A protein surface crowded with charges poses a chemical problem for any binder: its polar groups are already well served by water, and whatever covers them must replace those interactions. The site here, on an OmpA family protein from Hyphomicrobiales, mixed lysines, arginines and acidic residues with a few prolines and other nonpolar side chains. The binder was a nanobody, numbered sequentially along its chain like the target. All structures and binding effects described here were computed, and only experiments could confirm them.

Target sequence: MRQWLYCLAVLGLFSVPQVGFAQSAKTAGYSRDDVVNFLIEQADLGQSRAVCMGTKSECAAKTKPKGFDMLLTFDLDSARLSEAAQKNLDIISQALIDGRLKAAKFRVEGHTDARGGDKYNMTLSTERADAVVSYLEKKQVPADRLQAIGFGKSVPRTSNPFDPENRRVELKLSTE

Starting nanobody: EVQLVESGGGLVQAGGSLRLSCVASGIISFTDTLAWYRQPPGNERDWVATIRDEIALYADSVKGRFTVSRDNAKNTLYLQMNSLEPEDTATYYCWDRDRQIWGQGTLVTVSS

This is the structural model for those sequences.
Amino acid sequence: MRQWLYCLAVLGLFSVPQVGFAQSAKTAGYSRDDVVNFLIEQADLGQSRAVCMGTKSECAAKTKPKGFDMLLTFDLDSARLSEAAQKNLDIISQALIDGRLKAAKFRVEGHTDARGGDKYNMTLSTERADAVVSYLEKKQVPADRLQAIGFGKSVPRTSNPFDPENRRVELKLSTE
Amino acid sequence: EVQLVESGGGLVQAGGSLRLSCVASGIISFTDTLAWYRQPPGNERDWVATIRDEIALYADSVKGRFTVSRDNAKNTLYLQMNSLEPEDTATYYCWDRDRQIWGQGTLVTVSS
């Protein structure tokens, strides 16, 4: 009986502090700071485009703007935001009100893969972008800083237009 | 100050062909994602074709008849239009997605 008691006491000691150094915040796949730093980098690339001293090709490569994939999930054939999507949008909303971004405007760009008709996909992607903007406005992002745009299947991210990775909503700095 | 200028529009009979060109001017070349749109008289602007990373995508109504291509050395986007139908009558615009700029358009009229 006594040999097992001090074995249990030893095992119990190392289990107490795991909460303190366990994963602190990465449940959504990105943090507020990840979003802010991405968008600041995109803003800096826009500035570099204005002062680029290279060839046409070199300047174009340096100034190619990118969108932030919000990693949103939607119900099948729906623009309704899932609970997981809302958790990600809560992080996005906090990033967009950061003081370093207060002069910036953003596009919310909806995309589909190439399955189905082009008109159906345009409508669905637009409705999804609209749902995202509406949610961010409820989270106190000023409406004049947001624009919803649907692209349907017209702008794939990968070399395979049918790739599920093409189903996305991106956040992008507005050029105007 | 980048401007996009379309050319190659005109009057053509049904079943004919046209090739449209779009040239970017200024010190900045095209970005990776370029598209053609068209606006039929009295209607909204409709997507026609996109080219990105050598991938071409087409609207259902033009698939198999139209071909989008680009020549980066000439900073030019092309739309080859074959087997034209009266429903293809529209002002055709090129679009640079990442800069969100449009050309001024070129009119294509397809007579029956």

In the starting model, the binder's CDR2 lay along the target loop from Lys153 to Pro161. CDR3 faced the target strands carrying Glu109, Phe151 and Glu170, while CDR1 reached the target's Lys64. Each variant was made from the best design so far, called the template, and compared with it.

The variant Asp32Trp/Arg52Trp was predicted to bind worse. In CDR1, Asp32 had formed a salt bridge with the target's Lys64, and in CDR2, Arg52 had hydrogen-bonded to the backbone of target Pro156 and Arg157. Two bulky indoles replaced these charged groups, and the variant could not be placed reliably on the target, leaving each edit's share unknown.

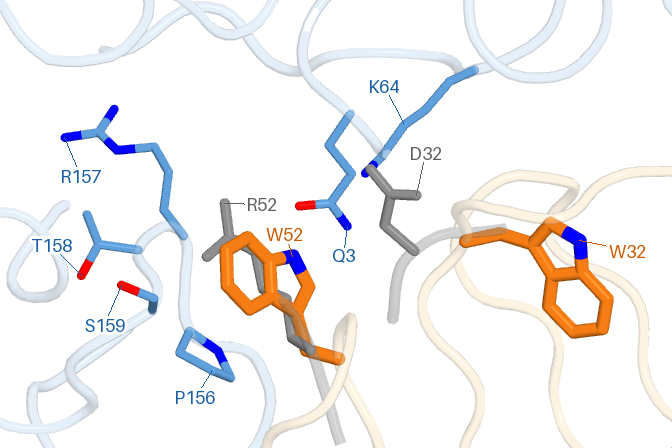
Arg52Trp and Asp32Trp near target Lys64, Pro156 and Arg157, with old side chains gray, new ones orange and target residues blue. In every panel, a dashed line is a polar contact in that particular model; the text counts only contacts that most of the models share.

With Leu57Ile/Ala59Leu, predicted binding was weaker. Leu57 of CDR2 had rested against the target's Lys153, whereas Ala59 only grazed its Asp118. The modelled binding mode became uncertain, perhaps because earlier branching at 57 or added bulk at 59 disturbed the fit.

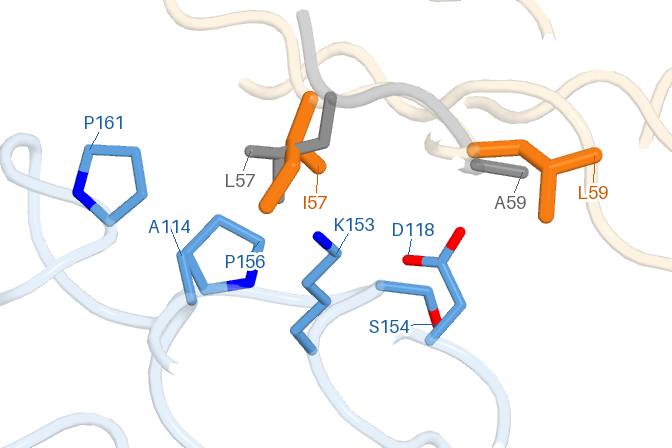
Leu57Ile and Ala59Leu beside target Asp118, Lys153 and Pro156.

Thr50Trp/Arg97Thr was predicted to impair binding. Thr50 of CDR2 had hydrogen-bonded to the backbone of target Ser154. Arg97 of CDR3 had formed salt bridges with the target's Glu109 and Glu170 and a hydrogen bond with its His111. No dependable complex emerged, plausibly because tryptophan was too large for the first role and threonine too short for the second.

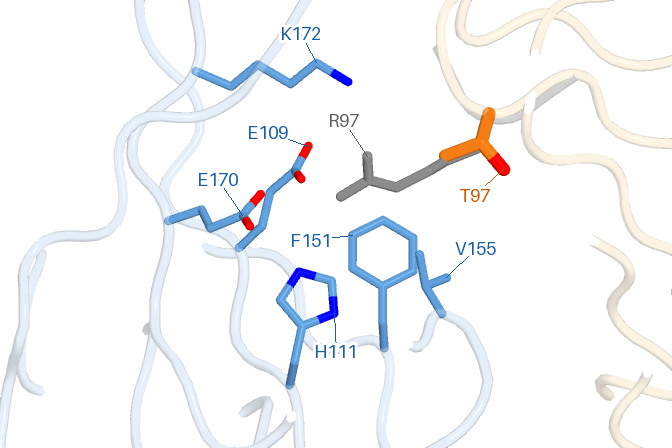
Arg97Thr, laid onto the template's pose, among target Glu109, His111 and Glu170.

Predicted affinity decreased with Ile27Glu/Ile28Asn. Both CDR1 isoleucines had made only glancing contact with the target's Lys56, yet their polar replacements left the nanobody's position in doubt. Such faint contacts did not explain the loss.

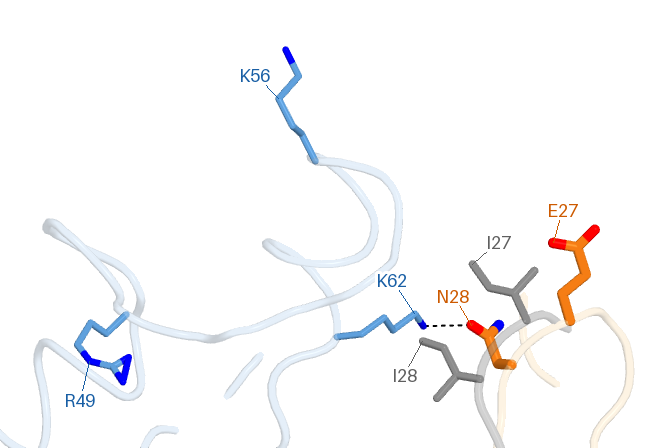
Ile28Asn and Ile27Glu near target Arg49, Lys56 and Lys62.

Ile28Gln/Leu57His was inferior by the score. It put polar groups at the edge of CDR1 and in place of the leucine that had leaned on target Lys153. Histidine may have been a poor substitute for that nonpolar contact, but no trustworthy geometry was obtained to check this.

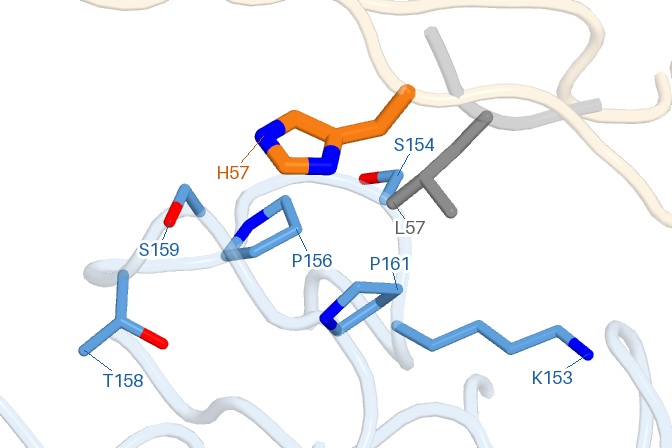
Leu57His beside target Lys153, Pro156 and Pro161.

Ile27Ala/Asp98Val was predicted to bind less well. Ile27 had scarcely met the target, but Asp98 of CDR3 had touched its Pro65 and paired with its Lys172. Valine could not supply that salt bridge, a possible reason why the variant found no well-defined placement.

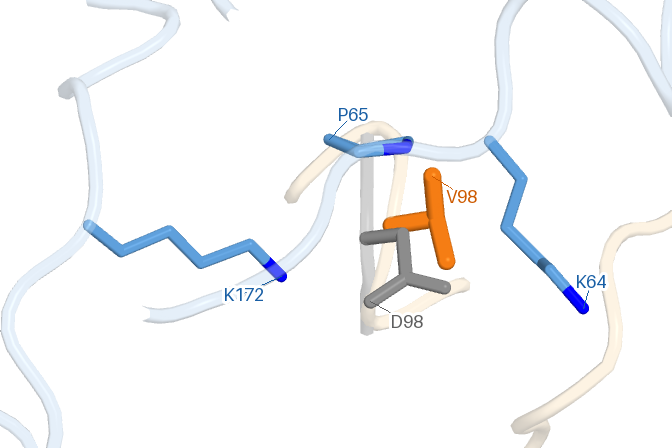
Asp98Val, superimposed on the template's pose, near target Lys64, Pro65 and Lys172.

For Asp32Asn/Leu57Asn, predicted binding weakened. One amide removed the negative charge facing target Lys64, and the other replaced the hydrocarbon against target Lys153. Either could have contributed, and the modelled arrangement was too uncertain to say more.

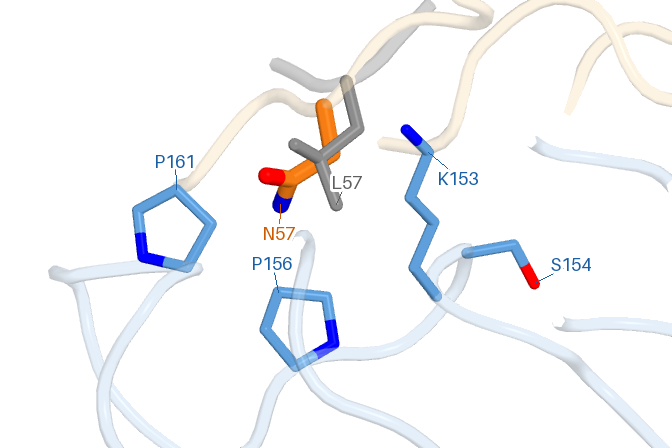
Leu57Asn beside target Lys153, Ser154 and Pro156.

Ile27Leu/Arg52Phe left predicted binding about unchanged. Leu27 made no lasting contact with the target. Phe52 gave up arginine's backbone hydrogen bonds but still lay against target Pro156 and Arg157, and added Thr158. This suggested that packing at 52 could stand in for hydrogen bonding. The template was retained.

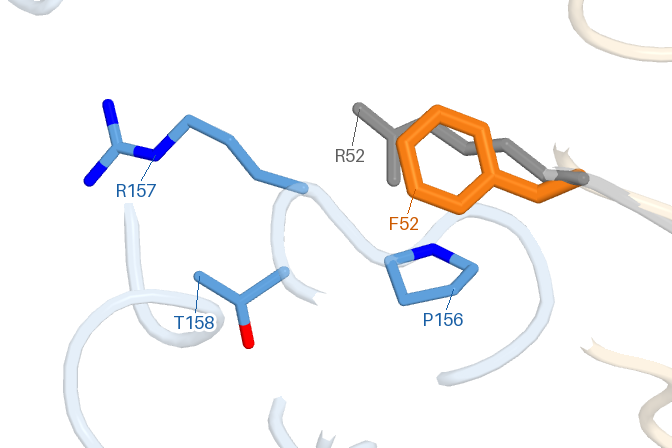
Arg52Phe against target Pro156, Arg157 and Thr158.

The single edit Thr50Leu was predicted to impair binding. Threonine had both touched target Ser154 and hydrogen-bonded to its backbone, whereas leucine was larger and had no hydroxyl. This edit alone was enough to make the modelled complex unreliable, pointing to a need for a small polar side chain here.

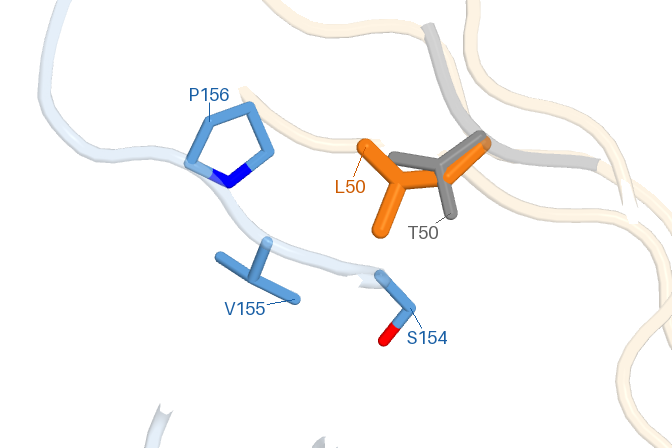
Thr50Leu, laid onto the template's pose, beside target Ser154, Val155 and Pro156.

Arg52Lys/Arg99Tyr was predicted to bind far better. Lys52 kept the hydrogen bond to the backbone of target Arg157, lost the one to Pro156, and packed along both residues and Thr158. In CDR3, Arg99 had brushed the target's Thr63 and Thr175, while Tyr99 brushed its Arg49 and Ala60. The binder's Asp32 lost its contacts with Lys64 in this model. These changes did not account for so large a gain, although removing a positive charge near a basic surface may have helped. Neither edit could be credited alone, and both entered the template.

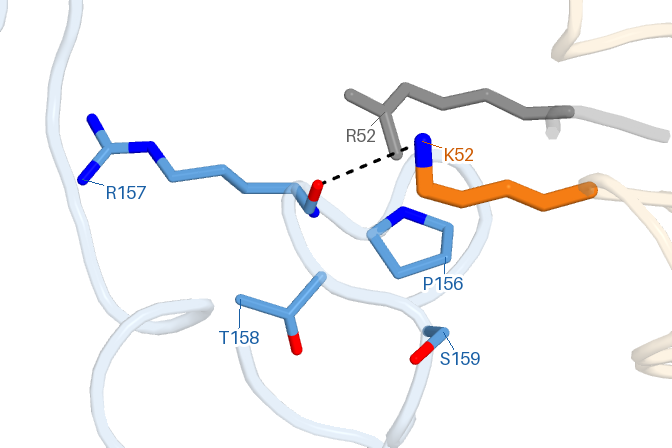
Arg52Lys against target Pro156, Arg157 and Thr158.

Predicted affinity fell sharply with Ile55Val/Arg97Leu. In CDR2, Val55 touched the target's Pro161 just as isoleucine had. Leu97 kept the contact with target Val155 but lost the salt bridges to Glu109 and Glu170. Leaving those carboxylates without a polar partner was the likelier cause.

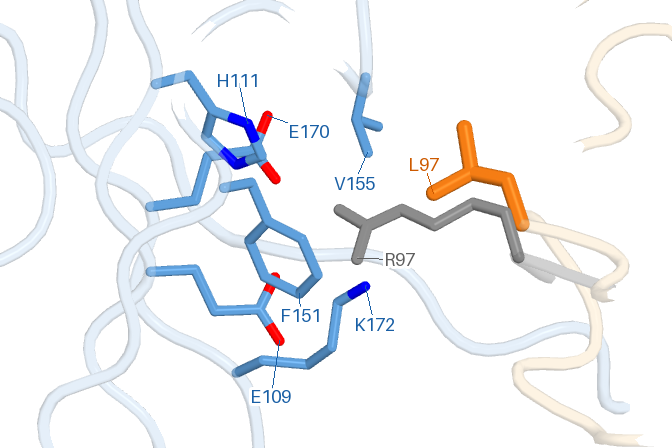
Arg97Leu among target Glu109, Val155 and Glu170.

Ile55Val/Gln100Asn was predicted to improve binding. Val55 again preserved the contact with target Pro161. In CDR3, Gln100 had hydrogen-bonded to the target's Thr175, whereas the shorter Asn100 merely skimmed its Arg107, so the contacts offered no clear reason for the gain. Both edits were carried forward. The acceptance of Val55 here also strengthened the case against Leu97 in the preceding variant.

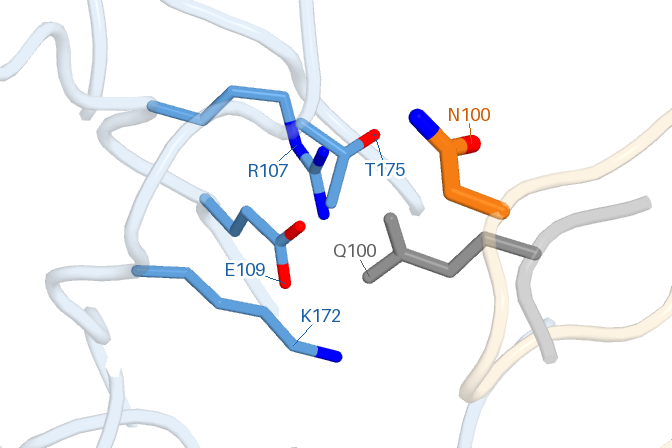
Gln100Asn near target Arg107 and Thr175.

With Thr50His/Leu57Ala, predicted binding was much weaker. A ring replaced the hydroxyl-bearing side chain at target Ser154, and a methyl group replaced the leucine that by now touched both Lys153 and Pro161 of the target. No credible binding geometry remained, consistent with crowding at one position, lost packing at the other, or both.

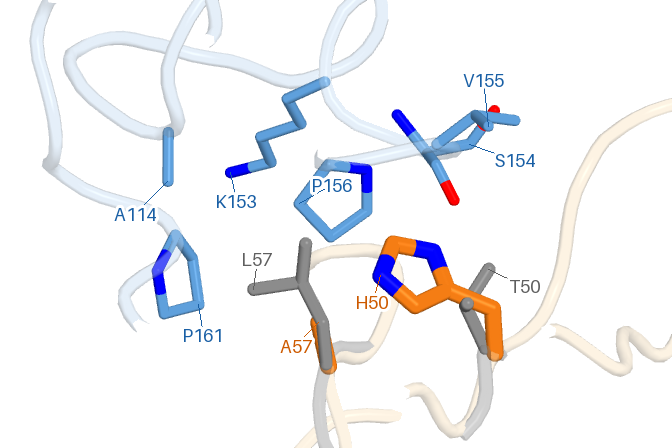
Thr50His and Leu57Ala, superimposed on the template's pose, near target Lys153, Ser154 and Pro161.

Predicted affinity increased with Arg97Tyr. Arginine had paired with the target's Glu109 and Glu170, but it also sat close to the like charges of Arg107, Arg168 and Lys172. Tyrosine hydrogen-bonded to Glu109 and packed against that residue, His111, Phe151 and Val155. It apparently kept a polar partner for the glutamate, which leucine had not, while adding ring contacts and avoiding repulsion. The binder's Lys52 lost its hydrogen bond to target Arg157, but the balance was favorable and Tyr97 joined the template.

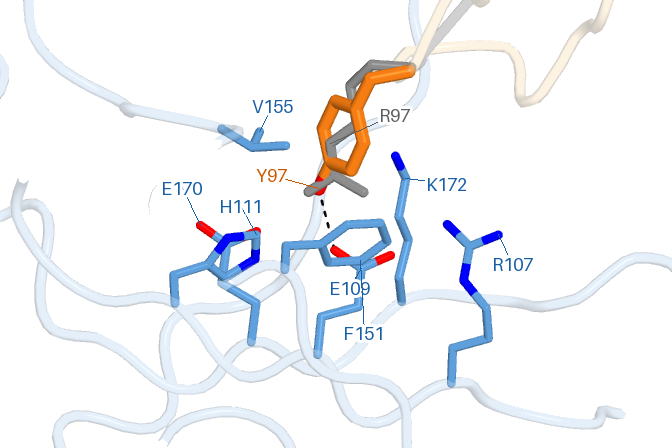
Arg97Tyr among target Glu109, His111, Phe151 and Val155.

Thr50Ser/Tyr97Asp was predicted to bind worse. Ser50 kept the backbone hydrogen bond to target Ser154 but lost threonine's packing. Asp97 gained a salt bridge with target Lys172 while surrendering all of tyrosine's contacts, and it brought a negative charge toward two glutamates. Elsewhere, the binder's Thr33 met target Val155, but its Asp32 lost the salt bridge to Lys64 and its Tyr99 left Pro65, contacts present in the template. The missing ring seemed the larger loss, though the edits were not separated, and neither was kept.

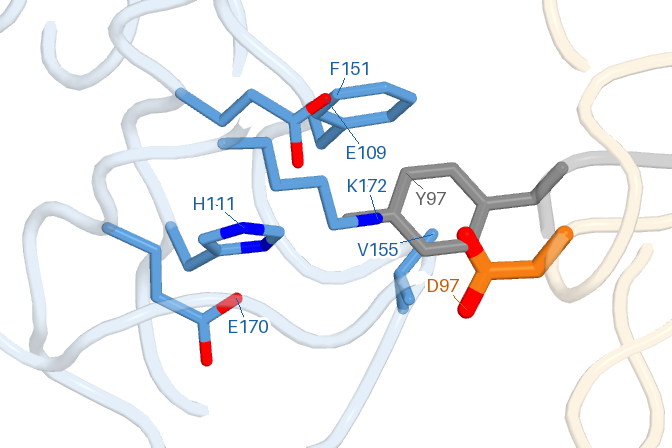
Tyr97Asp among target Glu109, Glu170 and Lys172.

The best design overall therefore carried Arg52Lys/Ile55Val/Arg97Tyr/Arg99Tyr/Gln100Asn. It was predicted to bind far better than the starting nanobody, and its interface was modelled with confidence.

Final nanobody: EVQLVESGGGLVQAGGSLRLSCVASGIISFTDTLAWYRQPPGNERDWVATIKDEVALYADSVKGRFTVSRDNAKNTLYLQMNSLEPEDTATYYCWDYDYNIWGQGTLVTVSS

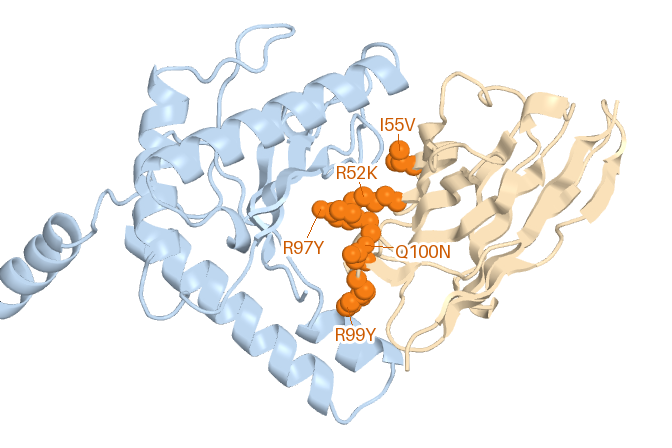
The whole final complex, with the target pale blue, the binder pale orange and the side chains that differed from the start as orange spheres.

At the target's strands, the predictions favored a long side chain at binder position 97 with a polar tip for Glu109. Tyrosine served best, covering His111, Phe151 and Val155 beside the binder's Trp95. Along the target's 153–161 loop, they favored small, hydroxyl-bearing Thr50 at Ser154, a side chain at 52 able to lie along Pro156 and Arg157, and aliphatic Val55 and Leu57 against the prolines. The binder's framework residues Trp47 and Asp60, never edited, met target Asp118 and Lys153.

Around the target's Lys64, the favored design offered salt bridges from Asp32 and Asp98, hydrogen bonds from Thr31, and the uncharged ring of Tyr99, which also reached target Arg49 and Pro65. The predictions disfavored larger side chains at binder position 50 and short or purely nonpolar ones at 97. Less certainly, because those edits always came in pairs, they also argued against replacing Leu57, making Ile28 polar, or neutralizing Asp32 or Asp98.